# Mutating a minibinder against a winged helix-turn-helix protein

Target, a winged helix-turn-helix protein: MSTLNNENLLKPKSQQERVIAVCSDGKYRTLDDIQREIKKRFNQFDTTPAISAKLRETGRLFKYGYVKDKYHKINEKTKKACYYYTLKRVSNERS

Starting binder: NRYHRYFRNEEEFISYFAGDDEELKEALRRLIELYRRSGGRLSRREIERYLERYYDEPPEVADDFLRYMQ

Predicted structure:
Amino acid sequence: MSTLNNENLLKPKSQQERVIAVCSDGKYRTLDDIQREIKKRFNQFDTTPAISAKLRETGRLFKYGYVKDKYHKINEKTKKACYYYTLKRVSNERS
Amino acid sequence: NRYHRYFRNEEEFISYFAGDDEELKEALRRLIELYRRSGGRLSRREIERYLERYYDEPPEVADDFLRYMQ
């Protein structure tokens, strides 16, 4: 199964599918935001390190039809970077 | 939302960082074994290099790993 369909995104069966379901709507989110959304939508608790690992698997994401995009902001009070993630559908405009 | 600073056993630690990802669990078990066989001499940078294959934020995970292994 190389490409997720709408049914899989509505009822994801794995941590990878839950991350894709949350992250593929065009919004950028922190790991904490992704975790909260997974709990809200699917009543599952995925830890932020585990979510990070799923987002790191860029080759696997590509096989599912997604490309990761991320950016960061520096928190001026703490001086720590905060990362925001999204998954974009692989576009095949010139087939 | 609650960040755990320590873990009661190895399986709790592995599950926290890997969820149900069996390949990642095995990678973490290997890192634990490497650390123990080195007598605790794996440096923080070596741990980060191992973890950067699997995580976008290796320093934070390395901090938690070292807290567990102490």

All structures and outcomes here are computed predictions, and none is a laboratory measurement.

## Binder helix 3 and the following loop

Can the R53L/Y55T mutant out-bind the starting design in the model?

Prediction: No, it falls short, and no reliable binding position emerges. Binder Y55, in the loop after helix 3, rests against target P49 and A53, while binder R53 only grazes target R56. Threonine probably cannot cover that nonpolar patch as a ring does, though either mutation may contribute. The starting design remains the parent, the best design so far.

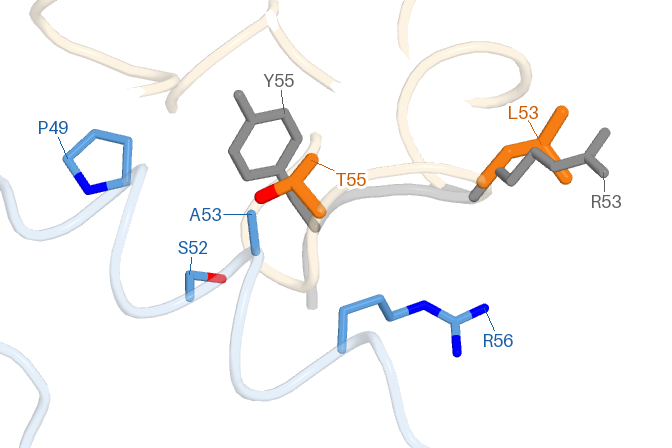
R53L/Y55T is overlaid on the parent's pose near target P49, A53 and R56, with old side chains gray, new ones orange and target residues blue. Each close-up shows one of several predicted models, with close polar atoms joined by dashes; the discussion ignores those that don't recur across predictions.

Should I expect Y55L/E57Q to boost binding?

Prediction: No, expect a decline. Leucine keeps binder position 55 hydrophobic but lacks the flat ring that lies on target P49 and A53. In the same loop, glutamine removes the charge of binder E57, which hydrogen bonds to target Y85. Either loss could explain why the mutant cannot be placed with confidence.

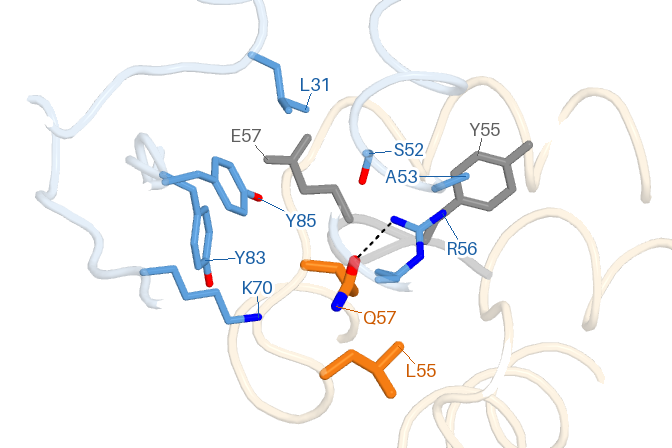
Y55L/E57Q is shown with target L31, A53, Y83 and Y85.

## Binder helix 1 and other contacts around the target's P49 helix

Does F17L/D56Q improve modelled complementarity at the interface?

Prediction: No, binding worsens, and the docking is uncertain. Binder F17, in helix 1, touches target P49, and binder loop residue D56 forms salt bridges with target R56, K68 and K70. Neutral glutamine cannot balance that positive cluster, a plausible cause, although its effect is not separated from that of F17L.

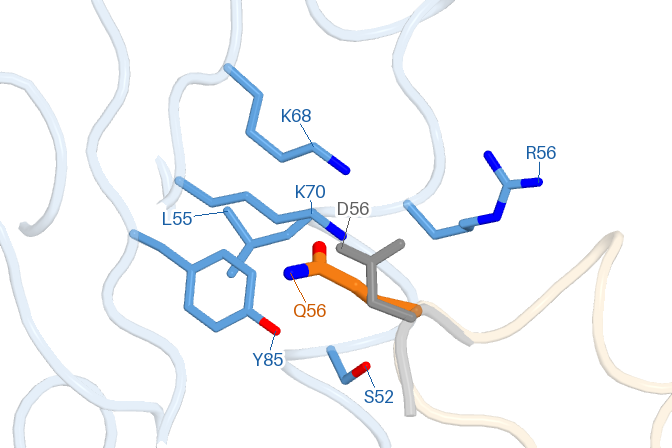
D56Q is overlaid on the parent's pose among target R56, K68, K70 and Y85.

In which direction, if any, does F17N/A18V move predicted binding?

Prediction: Downward, binding deteriorates. In binder helix 1, a polar amide replaces the ring against target P49, and valine replaces an alanine that just reaches target Q15 and A50. Branched valine may crowd that spot or unsettle the helix, but without a dependable complex the cause stays open.

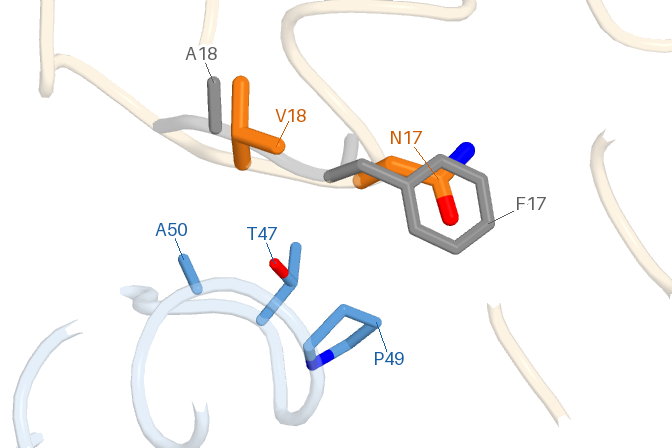
F17N/A18V is superimposed on the parent's pose beside target T47, P49 and A50.

With F17I/G19W, is the binder expected to become less sticky toward the target?

Prediction: Yes, less sticky, with no clear binding position. Binder G19 sits in the loop after helix 1, skimming target Q15 and A50. Tryptophan adds considerable bulk and restricts the backbone, which may disrupt the loop. Isoleucine also changes the shape offered to target P49, so neither mutation alone takes the blame.

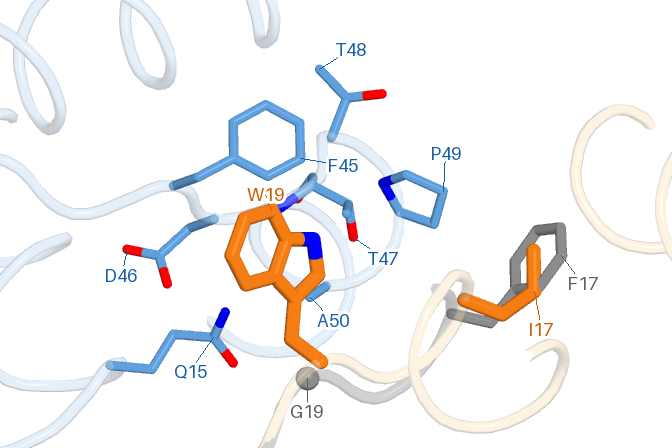
F17I/G19W is overlaid on the parent's pose near target Q15, P49 and A50.

Can L24Y/E52L out-bind the parent in the model?

Prediction: No, it falls short and finds no settled placement. Binder L24, in helix 2, makes slight contact with target A53, and a larger tyrosine may fit poorly there. Binder E52, in helix 3, hydrogen bonds to target R56 through backbone, which leucine could in principle preserve, so that contact does not readily explain the decline.

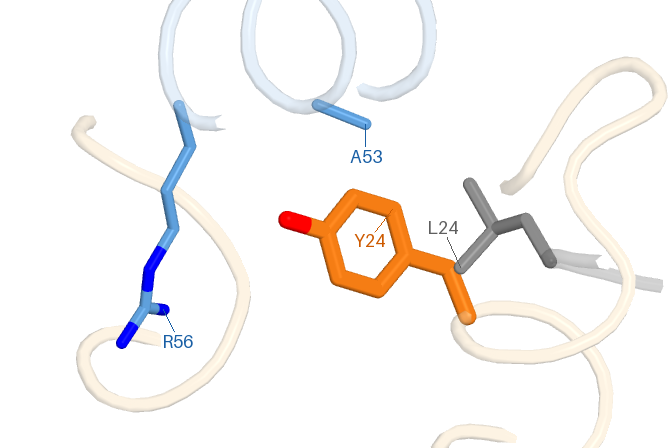
L24Y is shown beside target A53 and R56.

Should I expect a boost in binding from Y54E/D56R?

Prediction: No, expect a decline. Binder Y54, at the end of helix 3, only brushes target S52, A53 and R56, whereas binder D56 pairs with target R56, K68 and K70. Arginine would bring positive charge into that positive cluster. Repulsion is a likely reason for the uncertain docking, though losing the tyrosine may add to it.

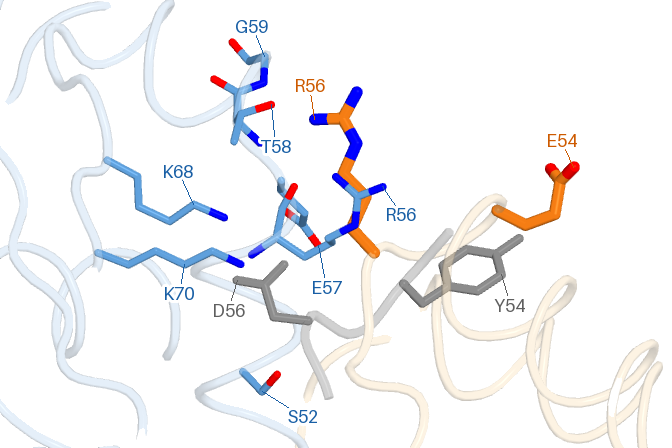
Y54E/D56R is superimposed on the parent's pose near target S52, R56, K68 and K70.

Does Y16T/Y55D improve the computed fit to the target?

Prediction: No, binding worsens, and the complex is poorly defined. Binder Y16 in helix 1 and Y55 in the loop both lean on target P49, also covering target T47 and A53 respectively. Aromatic rings suit the nonpolar face of proline, and a small threonine and a charged aspartate probably leave it uncovered.

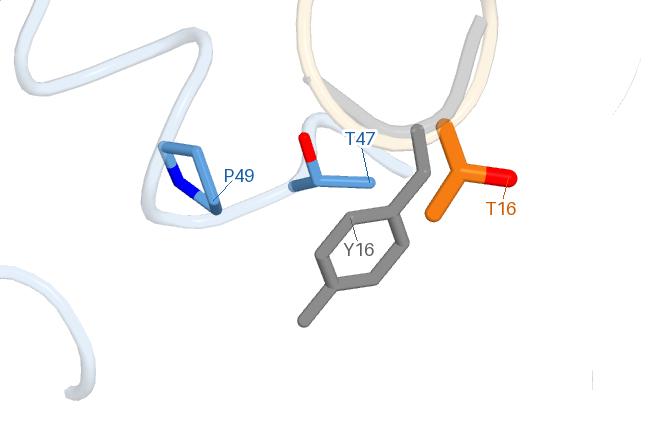
Y16T is overlaid on the parent's pose next to target T47 and P49.

## Binder helix 1 and the following loop

Which way, if at all, does D21S shift predicted binding?

Prediction: Upward, binding improves greatly. Binder loop residue D21 forms a salt bridge with target K54 but also lies close to the negative target E57. Serine only lightly touches either, and elsewhere the binder's own E57 gains packing against target L31. Relief from repulsion seems to outweigh the lost salt bridge. This mutant becomes the parent.

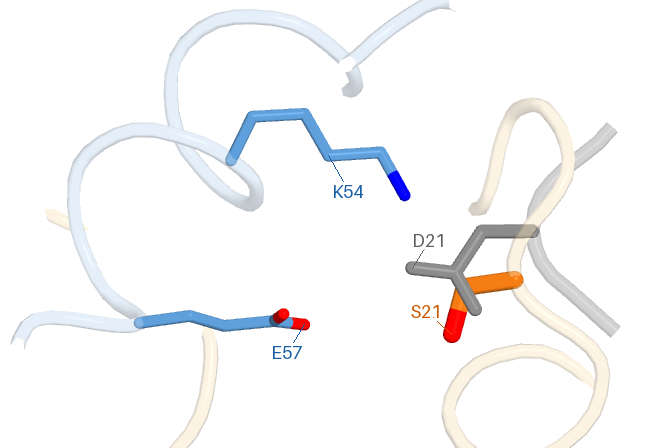
D21S is shown with target K54 and E57.

Does E11R/F17V make the binder less sticky in the model?

Prediction: No, it becomes stickier. Both positions lie in binder helix 1. Valine keeps the contact that phenylalanine makes with target P49, so a ring appears unnecessary here. Position 11 has no lasting target contact before or after, and the contacts leave the gain unexplained. Both mutations join D21S in the parent.

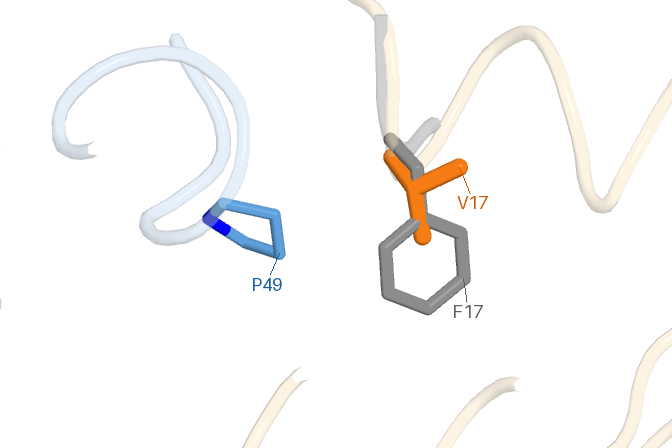
F17V is shown against target P49.

## The binder's loops and nearby helix positions

Can N1K/E57W be expected to out-bind the parent?

Prediction: No, it falls far short, with no trustworthy docking. Binder E57 now nestles against target L31, Y83 and Y85, with a hydrogen bond to Y85 and a backbone hydrogen bond to target S52. Tryptophan is probably too bulky for this site and lacks the carboxylate. Binder N1 has no steady contact, making N1K the less likely cause.

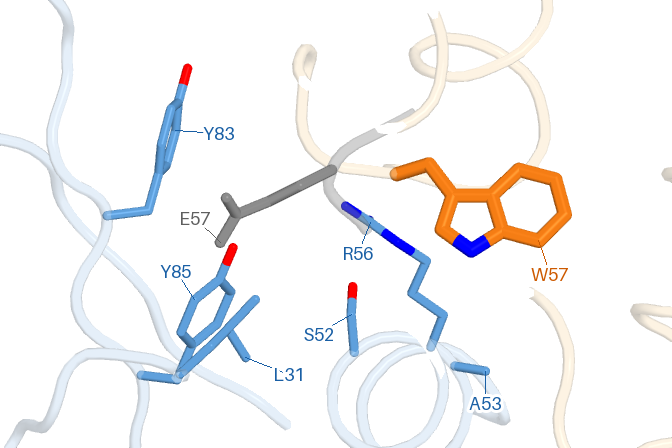
E57W is shown among target L31, S52, Y83 and Y85.

Should I expect G19A/V61I to strengthen binding?

Prediction: No, expect a steep decline and an unresolved complex. Binder G19 lies at the fringe of target Q15 and A50, and binder V61, in helix 4, just reaches target P49. Such light contacts do not explain so large a loss. The loop may need glycine's flexibility, or either site may lack room for another carbon.

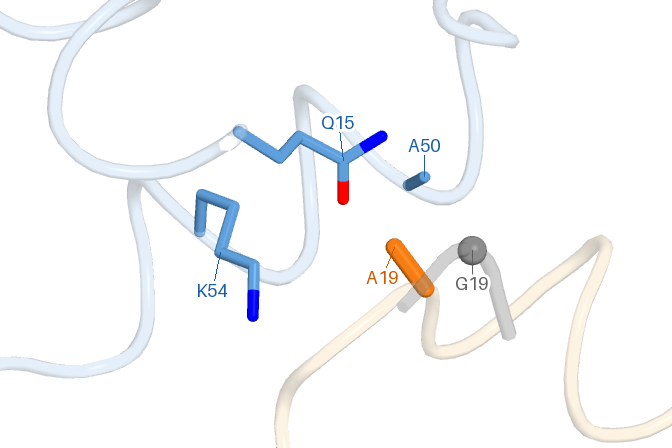
G19A is shown near target Q15, A50 and K54.

Does D56V improve predicted complementarity with the target?

Prediction: No, binding worsens sharply, and the binder's placement becomes unreliable. In this parent, binder D56 forms salt bridges with target K68 and K70, hydrogen bonds to and rests on target Y85, and has a backbone hydrogen bond to target S52. Valine's side chain offers neither charge nor hydrogen bonding. As a lone mutation, it ties the loss directly to position 56.

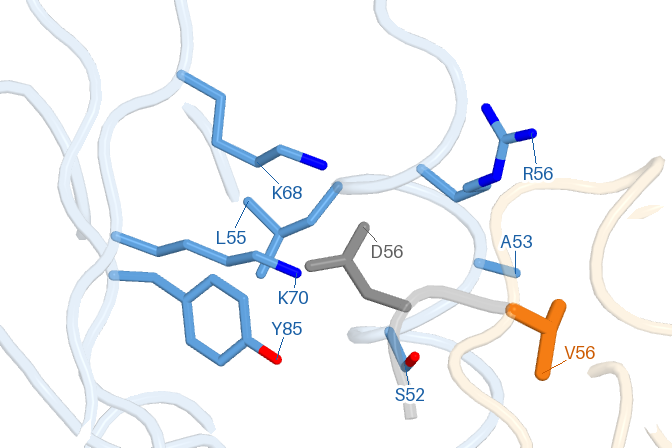
D56V is overlaid on the parent's pose among target S52, K68, K70 and Y85.

For N1Q/R53K, what is the direction of any change in computed binding?

Prediction: There is essentially no change. Binder position 1 still makes no persistent contact. In helix 3, lysine keeps the positive charge and shows a backbone hydrogen bond to target R56, which the arginine only grazes. That bond brings no evident benefit, and the parent is kept.

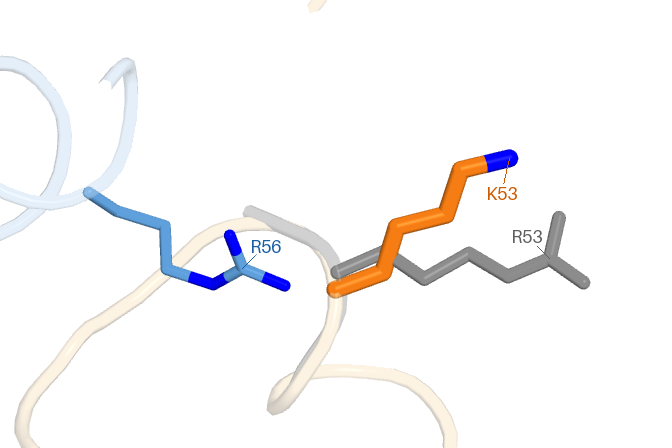
R53K is shown beside target R56.

With Y16Q/D20M, does the modelled binder become less sticky?

Prediction: Yes, far less sticky, and it has no convincing bound position. Binder Y16 covers target T47 and P49, while binder loop residue D20 hydrogen bonds to target Q15 and forms a salt bridge with target K54. Glutamine gives up the ring and methionine the charge, so both may contribute.

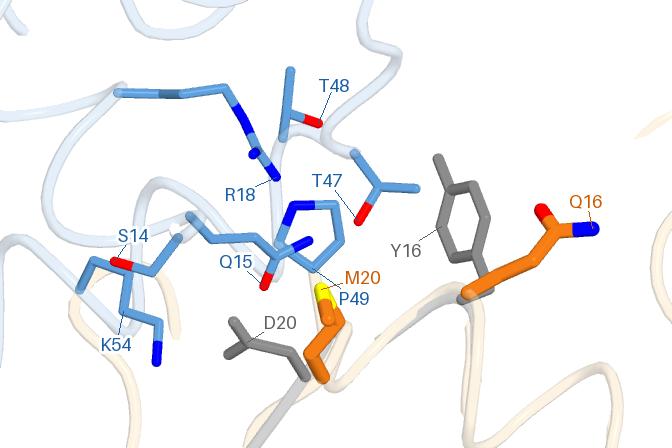
Y16Q/D20M is superimposed on the parent's pose near target Q15, T47, P49 and K54.

Can V17N/D64N out-bind the parent in the model?

Prediction: Yes, it can. Binder N17 sits against target P49 as valine does, and position 64, in helix 4, still only skims that proline. The gains appear elsewhere: binder R2 forms a salt bridge with target D32 and touches target T48, and binder D56 adds a backbone-to-backbone hydrogen bond with target S52. The binder may settle differently, though neither mutation can be credited alone. The earlier decline with F17N/A18V may therefore reflect A18V or the different parent. V17N and D64N are both carried forward.

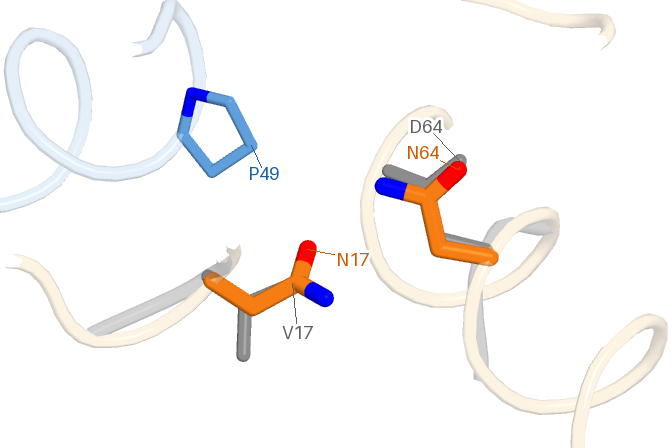
V17N/D64N is shown with target P49.

Should I expect D56R alone to boost binding?

Prediction: No, expect a large decline, with no well-defined complex. Binder D56 holds target K68 and K70 through salt bridges and lies against target Y85. A long, positive arginine probably repels the lysines and may pull the loop's backbone away from target S52. The parent is unchanged.

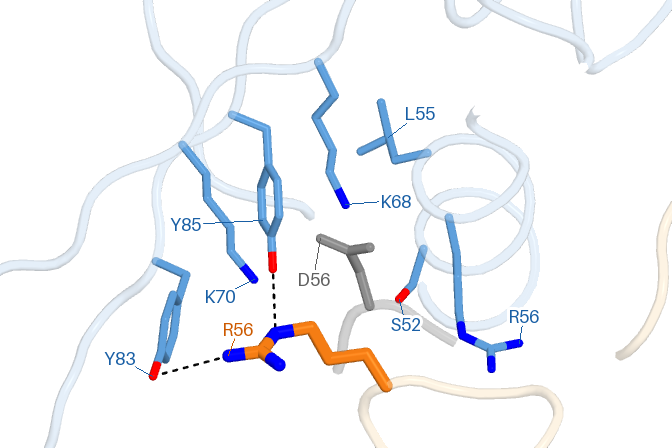
D56R is shown among target S52, K68, K70 and Y85.

## The whole interface

The best design carries E11R/F17N/D21S/D64N relative to the start. It is predicted to bind far better, through a confidently modelled interface.

Its sequence: NRYHRYFRNEREFISYNAGDSEELKEALRRLIELYRRSGGRLSRREIERYLERYYDEPPEVADNFLRYMQ

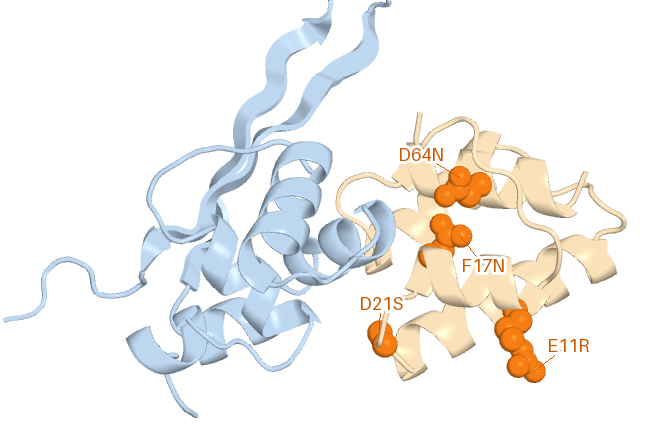
The final complex is shown with the target pale blue, the binder pale orange and side chains that differ from the start as orange spheres.

What does this target want from a binder?

The predictions favor an acidic loop after helix 3, with binder D56 facing target K68 and K70, and binder E57 fitted against target L31, Y83 and Y85. They also favor aromatic rings at binder 16 and 55 around target P49, while binder 17 can touch that proline with valine or asparagine. At the edges, binder D20 pairs with target K54, binder R2 pairs with target D32, and a small neutral serine suits binder 21. The evidence is most direct for positions 21 and 56, which are each mutated alone.

The predictions argue against a negative side chain at binder 21, near target E57, and against a hydrophobic or positive one at binder 56. Less certainly, since these mutations come in pairs, they disfavor removing the rings at binder 16 and 55, replacing the acids at 20 and 57, or enlarging the glycine at 19.